Q: What chemical problem does this site pose for an antibody? The target is a type II toxin-antitoxin mRNA interferase toxin of the RelE/StbE family, from Candidatus Collierbacteria.
Target sequence: MKITLSSKAERQYKSLGKAVQIITTKRIRDLGNGERIQEKKLSGYKDIFRTRVGDYRLVYKKTSTEVFIVLIGHRREIYRLLKDLF
Starting antibody, heavy chain then light chain: VH: EVQLQQSGAELVKAGASVKLSCPASGLAYSDFFMHWVKQRPEQGLEWIGRIHTQLLVAKFDPKFQGKATITADTSSNTAYLQLSSLTSEDTAVYYCARSDEKTLAYWGQGTTLTVSS VL: DIQMTQSSSSFSVSLGDRVTITCKATEDIKKYLAWYQQKPGSAPRLLISGASTRQTGVPSRFSGSGSGKDYTLSITSLQTEDVATYYCQQSNKLPWTFGGGTKLEIK

This is the structural model for those sequences.
């Protein structure tokens, strides 16, 4: 699957500590390979999901052909980040 | 080069609905917001709302609740503004404008809507 | 909602003048402020972003400044092509809001 990061997610990724970047990169790669992961669909949005990366959350849009990474944020901030975006 | 070529002028009767389009060309990214801005004759600019063209999530000024609907078609890079229950208050020029995050850097030429009684 | 007030709706100006247009927000907008120029029959054009960042192709006689709630657009040595309406716009919070506009006219 094609993988694209939003401009905001790209900046958020760069600000992560190295260990979190490595885990996040693996999770994104697993999504792009179509591997089944533990994910939760966001209510009220078409094809938008979130999954855990340690204390962080990865929010993405997933279709049969593409994965678009929307946000990467700490669990304490992810709700506020979603609210600011939408 | 980014170009926003808006649909042509509309003359529509009061009470009807209209759907204005804003196809975008020259885009390298699908990760942007398309905004709609209203300008009544001899009046200032009024922000209606925006849609994220990849996520298809829209948000708009609450004062347009029930008046305006903003949609987009990702495959054609086109955003739409639908206005319902038209009145003379809706007679205006409607601009689409693209933002990366914080500014409206690219504007369409505007679509003139005239609502007749 | 954040309301944006431009103190004057119009100025009568002479060529070569220095013109200052002010814009006030109802709350701190953290320099998320843009200035647009609109000529009759045309769409607005972005001049200044981030309160003070001049866009490519905008003459150096245009400058923006300010912080908090208070912002200004300055035009030095006014030219005939600067006759237009100028709008400020905040992008700190949705809904984004515009000032009422300031029209420059040559006397």
């Amino acid at each position: 699957m094609k993988i694209t990061l939003s401009s905001k997610a790209e900046r958020q990724y760069k600000s992560l500590g190295k260990a979190v970047q490595i885990i996040t990169t693996k999770r994104i790669r697993d999504l792009g390979n179509g591997e089944r992961i533990q994910e939760k669909k966001l209510s009220g949005y078409k094809d938008i999901f979130r999954t855990r990366v340690g204390d962080y959350r990865l929010v993405y849009k997933k279709t049969s052909t593409e994965v678009f990474i929307v946000l990467i944020g700490h669990r304490r901030e992810i709700y506020r980040l979603l609210k600011d975006l939408f | 080069e980014v170009q926003l070529q808006q649909s042509g002028a509309e003359l529509v009767k009061a009470g009807a609905s209209v759907k204005l389009s804003c196809p975008a060309s020259g885009l390298a990214y699908s990760d942007f917001f398309m905004h709609w801005v209203k300008q009544r004759p001899e009046q200032g600019l009024e922000w209606i709302g925006r849609i994220h063209t990849q996520l298809l999530v829209a948000k708009f000024d609450p004062k347009f609740q029930g008046k305006a609907t903003i949609t987009a078609d990702t495959s054609s890079n086109t955003a739409y503004l639908q206005l319902s229950s038209l009145t003379s208050e809706d007679t205006a020029v409607y601009y689409c404008a693209r933002s990366d995050e914080k500014t409206l850097a690219y504007w369409g030429q505007g679509t003139t809507l005239t609502v007749s009684s | 909602d954040i309301q944006m007030t431009q103190s004057s709706s119009s100025f009568s100006v002479s060529l070569g003048d220095r013109v200052t247009i002010t814009c006030k927000a109802t709350e701190d907008i953290k320099k998320y402020l843009a200035w647009y120029q609109q000529k009759p029959g045309s769409a607005p054009r972005l001049l200044i972003s981030g309160a003070s960042t001049r866009q490519t192709g905008v003459p150096s006689r245009f400058s923006g400044s300010g912080s908090g709630k208070d912002y200004t657009l300055s035009i030095t040595s006014l030219q005939t092509e600067d006759v237009a309406t100028y709008y400020c716009q905040q992008s700190n919070k949705l809904p984004w809001t515009f000032g009422g506009g300031t029209k420059l006219e040559i006397k």

A: The site is a greasy patch with a charged rim. The target's Ile48, Phe68, Val70, Leu85 and Phe86 want nonpolar partners, while its Lys8, Arg11, Lys61, Lys83 and Asp84 carry charge, and Ser6 and Ser7 offer polar groups. A binder must fill the patch without stranding polar groups. In the starting model, heavy-chain Leu55 sits on the patch, with Phe33 and His52 beside it, Val57 against Tyr45 and Phe86, and Asp31, Arg50 and Lys59 hydrogen-bonding around the edge. Antibody residues are numbered sequentially along each chain. Structures and effects here all come from computed interface scores, not from experiments, so real binding remains unknown.

Q: The first step is heavy-chain Leu55Gly in CDR-H2. Leu55 rests on the target's Lys61, Phe68, Val70 and Phe86. What happens without its side chain?

A: The predicted effect is negative, and the starting design stays the current lead. The variant's pose is too uncertain to read new contacts. Probably the loss of a nonpolar side chain leaves the patch uncovered.

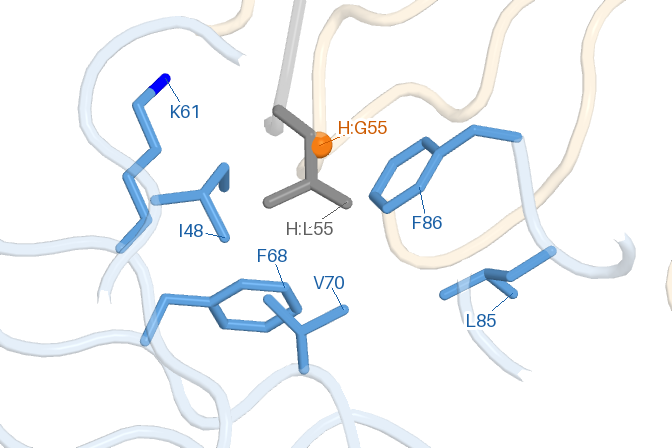
Heavy-chain Leu55Gly, old side chain gray and new one orange, with target Ile48, Lys61, Phe68, Val70, Leu85 and Phe86 in blue. In every panel, a dashed line is a polar contact in that particular model; the text counts only contacts that most of the models share.

Q: The next step combines four heavy-chain replacements: Asp31Glu, Phe33Gln, Gln54Glu and Leu56Phe. Asp31 touches Ser6 and Phe68 and hydrogen-bonds to Ser7, including its backbone. Phe33 covers Leu85. Gln54 lies on Phe68, and its backbone bonds to Lys61. Leu56 only grazes Lys61. How does the set fare?

A: It is predicted to weaken binding, so it is not carried forward. The model can't place this variant reliably. One likely contributor is polar Gln33 facing nonpolar Leu85, but the four changes can't be separated.

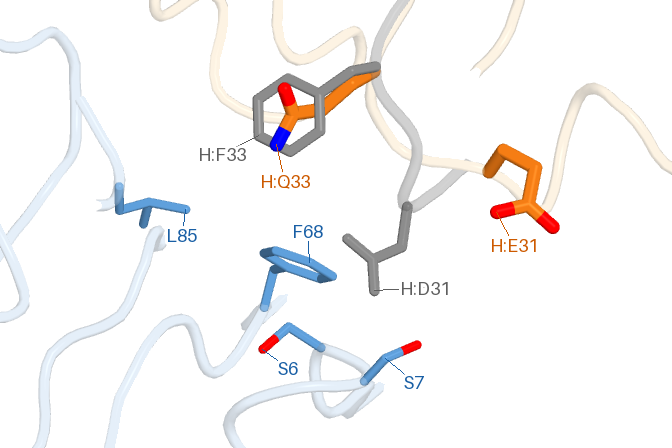
Heavy-chain Asp31Glu and Phe33Gln, the variant laid onto the earlier design's pose, near target Ser6, Ser7, Phe68 and Leu85.

Q: Now heavy-chain Phe33Glu, Gln54Pro, Glu101Asp and Leu104Met together. Phe33 and Gln54 have the contacts just described, Glu101 in CDR-H3 comes only marginally near Arg11, and Leu104 has no lasting target contact. Better or worse?

A: Predicted affinity is lower, and the current lead is unchanged. Again no trustworthy pose emerges. A charged Glu33 against Leu85 is a plausible liability, though the blame can't be assigned within the group.

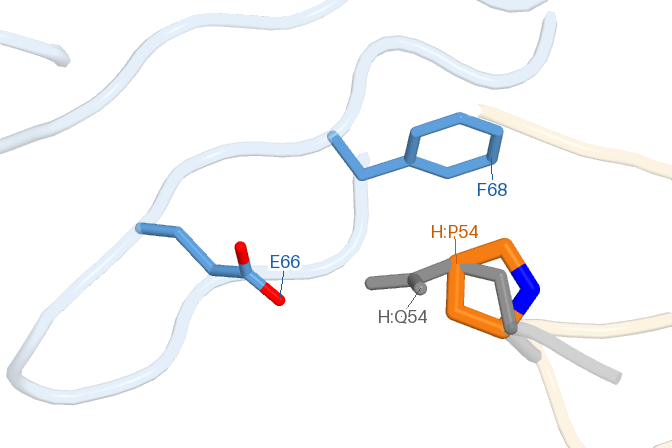
Heavy-chain Gln54Pro, with target Glu66 and Phe68.

Q: What about two heavy-chain positions that make no steady contact: Thr53Leu in CDR-H2 with Ser99Ala in CDR-H3?

A: Even here the predicted effect is negative, and both replacements are dropped. The variant's placement is uncertain, and the old contacts offer no explanation.

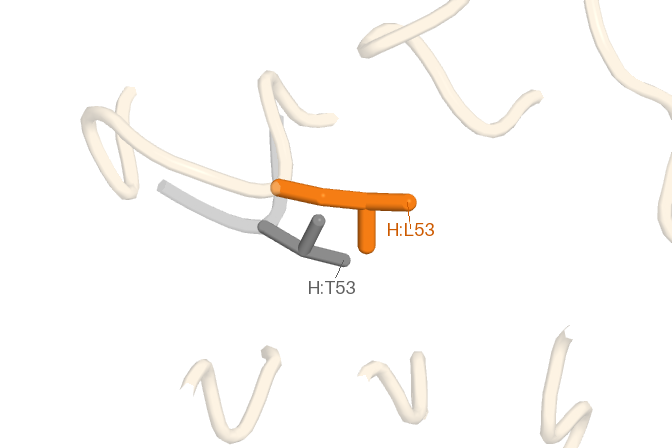
Heavy-chain Thr53Leu, with no target residue close enough to be drawn.

Q: The following step pairs heavy-chain Gln54Met with Leu55Thr. Gln54 lies on Phe68 with its backbone bonded to Lys61, and Leu55 covers Lys61, Phe68, Val70 and Phe86. Does this exchange of polarity work?

A: No gain is predicted; binding is expected to weaken, and the starting design remains the current lead. The interface can't be modelled with confidence. Thr55 is smaller and more polar than leucine, which may suit the greasy patch poorly, but Met54 changed too.

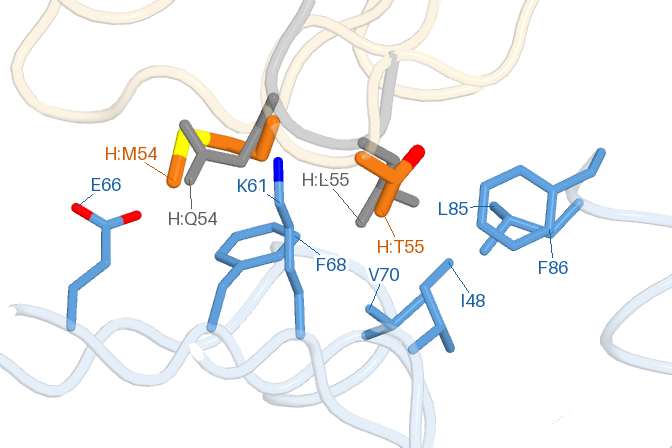
Heavy-chain Gln54Met and Leu55Thr, with target Ile48, Lys61, Glu66, Phe68, Val70, Leu85 and Phe86.

Q: Next, heavy-chain His52Tyr arrives with three light-chain replacements: Tyr32Gln, Leu94His and Trp96Tyr. His52 touches Phe68; the three light-chain residues have no steady target contact. What does the prediction say?

A: This combination is predicted to strengthen binding and becomes the current lead. Heavy-chain Tyr52 reaches both Phe68 and Leu85, light-chain His94 packs against Asp84 and hydrogen-bonds to its backbone, and light-chain Tyr96 just grazes Asp84. Gln32 gains nothing steady. Elsewhere, heavy-chain Lys59 now bonds to the backbone of Lys83, while the Gln54 backbone bond to Lys61 disappears. A larger aromatic ring on the nonpolar patch may help, though the four changes share the credit.

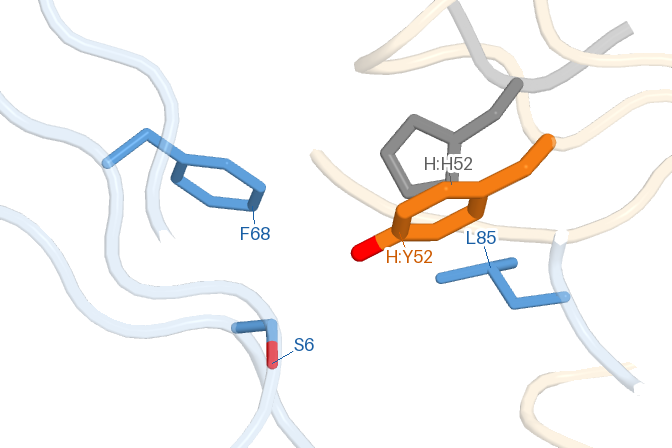
Heavy-chain His52Tyr, with target Ser6, Phe68 and Leu85.

Q: From that lead, heavy-chain Val57Ile adds one carbon where valine meets Tyr45 and Phe86. Is the extra bulk useful?

A: Predicted affinity is lower, so Val57 stays. Ile57 keeps both contacts, but light-chain His94 loses its packing and its hydrogen bond at Asp84. Perhaps the added bulk shifts the fit slightly.

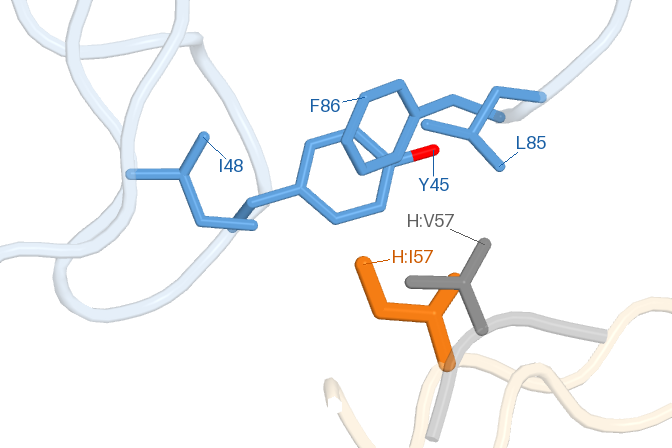
Heavy-chain Val57Ile, with target Tyr45, Ile48, Leu85 and Phe86.

Q: Then heavy-chain Phe33Leu, alone. Phe33 covers Leu85, and leucine is also nonpolar. Is that enough?

A: Apparently not: the step is predicted to weaken binding and is not kept. Leu33 holds no steady target contact, Tyr52 no longer packs on Phe68, and light-chain His94 loses its bond to the Asp84 backbone. Leucine is smaller than phenylalanine and lacks its ring, which may be why it can't cover Leu85.

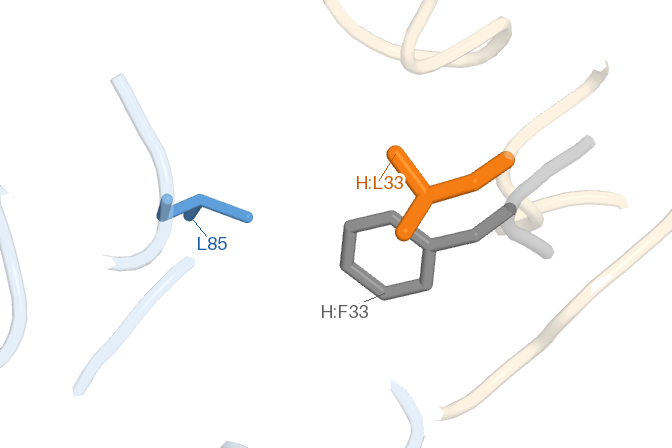
Heavy-chain Phe33Leu, with target Leu85.

Q: Heavy-chain Tyr52Thr tests the newer tyrosine by itself. Tyr52 sits on Phe68 and Leu85. How much depends on it?

A: A great deal, by this prediction: the effect is strongly negative, and Tyr52 remains. The model gives no dependable arrangement for the variant. Thr52 has no aromatic ring and much less surface to offer the two nonpolar residues, a likely reason for the drop.

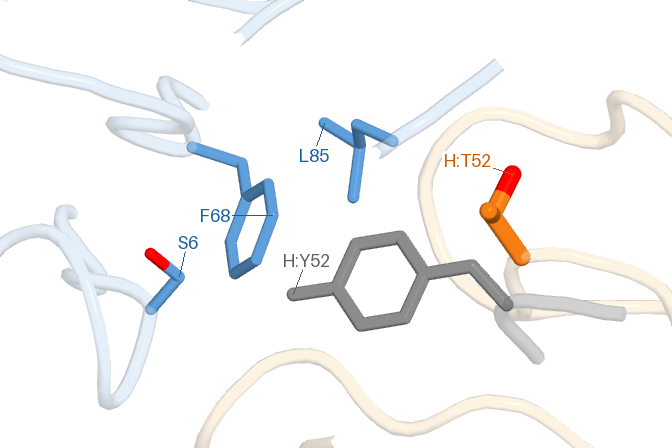
Heavy-chain Tyr52Thr, with target Ser6, Phe68 and Leu85.

Q: Back to the center of CDR-H2 with heavy-chain Leu55Ile. Leu55 touches Lys61, Phe68, Val70 and Phe86, and isoleucine has the same number of carbons, branched differently. Does the shape matter?

A: It seems to. The predicted effect is positive, and Ile55 joins the current lead. It keeps all four contacts and adds Ile48, while the Gln54 backbone bond to Lys61 returns. Light-chain His94 no longer packs on Asp84. The likely benefit is a nonpolar side chain whose shape covers more of the patch.

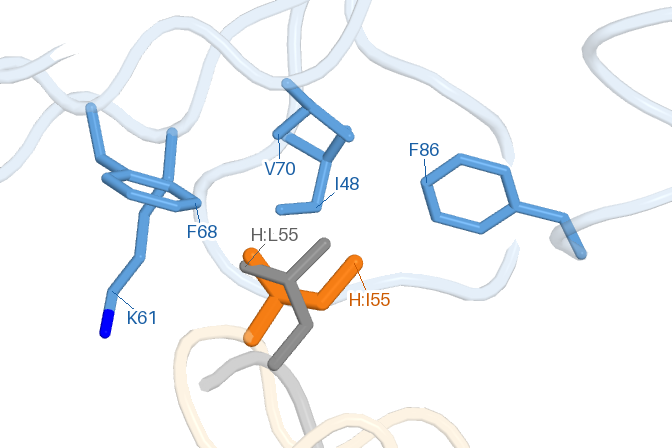
Heavy-chain Leu55Ile, with target Ile48, Lys61, Phe68, Val70 and Phe86.

Q: Heavy-chain Tyr29Arg and Arg50Tyr come together next. Tyr29 in CDR-H1 has no steady target contact, and Arg50 now only skims Asp84 and Leu85. Could new polar contacts pay off?

A: The contacts appear, yet binding is predicted to weaken, and neither replacement is kept. Arg29 forms a salt bridge with Glu10 and hydrogen bonds to Ser7 and the Leu5 backbone, and packs on Ser7. Tyr50 bonds to the Leu85 backbone, and Lys59 switches its bond from the Lys83 backbone to that of Phe86. These contacts don't explain the loss; added bonds are no guarantee of a better prediction.

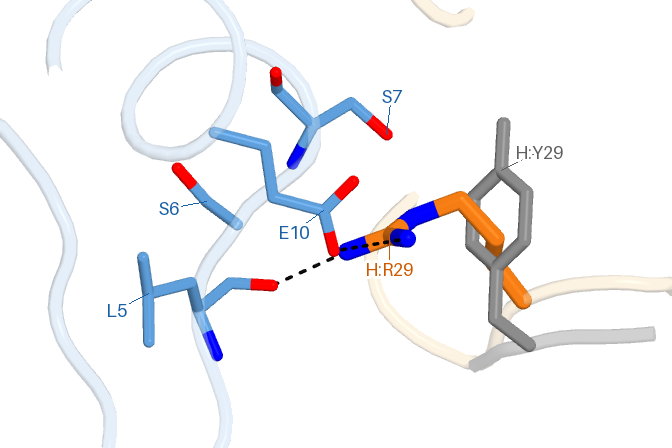
Heavy-chain Tyr29Arg, with target Leu5, Ser6, Ser7 and Glu10.

Q: Does heavy-chain Tyr29Phe do any better? It removes only the hydroxyl from a residue without a steady target contact.

A: Predicted affinity is lower here too, so Tyr29 stays. Phe29 also lacks a steady contact, and nothing at the interface accounts for the result.

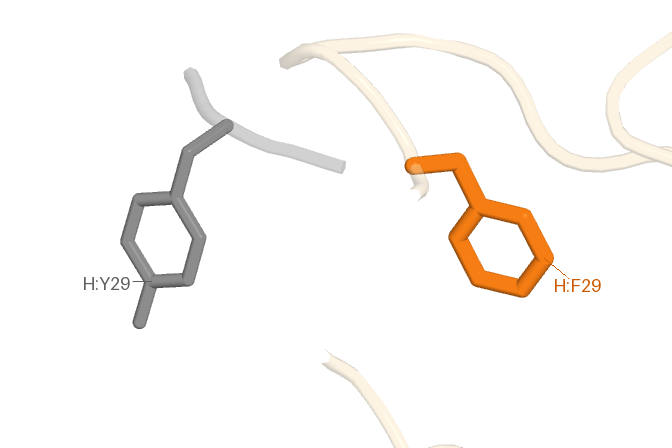
Heavy-chain Tyr29Phe, the old binder laid onto the new pose, with no target residue close enough to be drawn.

Q: A broader step changes heavy-chain Arg50Tyr, Tyr52Leu, Gln54Trp and Glu101His. Arg50 skims Asp84 and Leu85, Tyr52 covers Phe68 and Leu85, Gln54 packs on Phe68 with its backbone bonded to Lys61, and Glu101 now forms a salt bridge with Arg11. What is the outcome?

A: Strongly negative in the prediction, leaving the current lead as it was. No reliable pose is available. His101 can't supply the negative charge that faces Arg11, one possible cost among four inseparable changes.

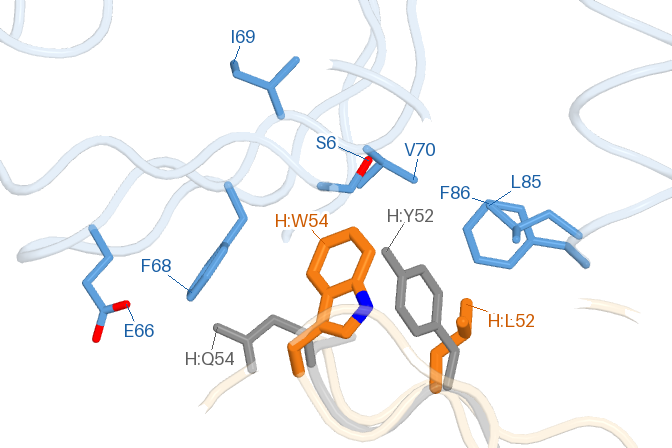
Heavy-chain Tyr52Leu and Gln54Trp, with target Ser6, Glu66, Phe68, Ile69, Val70, Leu85 and Phe86.

Q: Now heavy-chain Asp31Glu with Lys59Glu. Asp31 touches Ser6 and Phe68 and bonds to Ser7 and its backbone; Lys59 packs on Phe86 and bonds to the Lys83 backbone. Can glutamate serve at both places?

A: The pair is predicted to weaken binding by a large margin and is rejected. Its pose can't be trusted. Reversing the charge at position 59 is a plausible problem, but the longer acid at 31 may contribute as well.

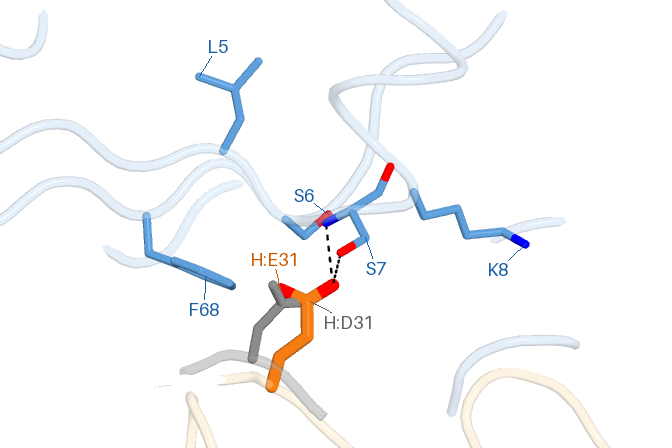
Heavy-chain Asp31Glu, with target Leu5, Ser6, Ser7, Lys8 and Phe68.

Q: Heavy-chain Thr53Met and Leu104Met are next, both at positions without steady target contact. Does anything change?

A: Yes, the predicted effect is positive, and the two methionines enter the current lead. Neither gains a steady contact, so the interface doesn't reveal why, or which one matters.

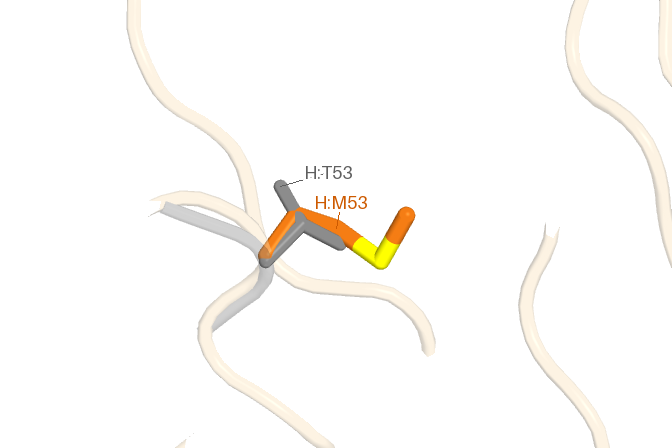
Heavy-chain Thr53Met, with no target residue close enough to be drawn.

Q: And heavy-chain Ile55Tyr? Ile55 touches Ile48, Lys61, Phe68, Val70 and Phe86, where a ring might also find partners.

A: Binding is predicted to be far weaker, so Ile55 remains. The variant has no dependable modelled pose. Tyrosine is bulkier and carries a polar hydroxyl, which may not fit where isoleucine does.

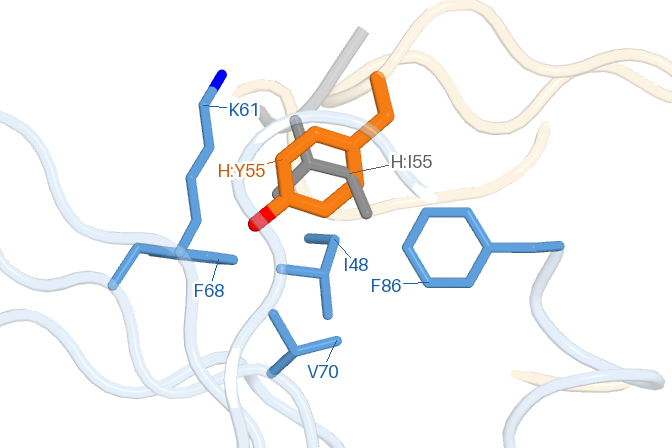
Heavy-chain Ile55Tyr, with target Ile48, Lys61, Phe68, Val70 and Phe86.

Q: Which design stands at the end?

A: The lead from the double-methionine step is the overall best, with a predicted affinity far higher than the start's. It carries heavy-chain His52Tyr, Thr53Met, Leu55Ile and Leu104Met, plus light-chain Tyr32Gln, Leu94His and Trp96Tyr.
Final antibody, heavy chain then light chain: VH: EVQLQQSGAELVKAGASVKLSCPASGLAYSDFFMHWVKQRPEQGLEWIGRIYMQILVAKFDPKFQGKATITADTSSNTAYLQLSSLTSEDTAVYYCARSDEKTMAYWGQGTTLTVSS VL: DIQMTQSSSSFSVSLGDRVTITCKATEDIKKQLAWYQQKPGSAPRLLISGASTRQTGVPSRFSGSGSGKDYTLSITSLQTEDVATYYCQQSNKHPYTFGGGTKLEIK

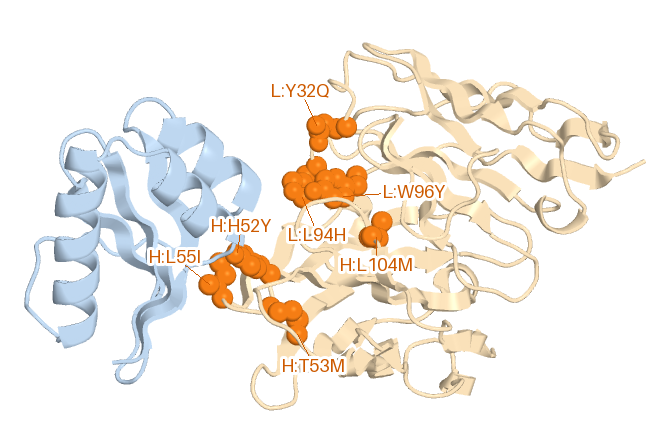
The whole final complex, target pale blue and binder pale orange, with side chains that differ from the start as orange spheres.

Q: So what does this target want from a binder?

A: The predictions favor a heavy-chain interface centered on CDR-H2. Position 55 wants a nonpolar, branched side chain: isoleucine beats leucine, while glycine and tyrosine fare worse, as does threonine in a pair. Position 52 favors tyrosine over threonine, with leucine doing badly only in a group. Position 33 favors phenylalanine over leucine, and the sets bringing glutamine or glutamate there also lose. Valine is preferred to isoleucine at 57.

Around the rim, the best design keeps Asp31 at Ser7, Arg50 at the Asp84 backbone, Lys59 at the Lys83 backbone and Glu101 at Arg11. Replacements at these positions, and at Gln54, lose every time, but always in combinations, so the case for each residue is suggestive. Tyr29 is best left alone, for reasons the contacts don't show. The things to avoid are polar or undersized side chains over the greasy patch, excess bulk at 55 and 57, and the assumption that more contacts mean stronger predicted binding.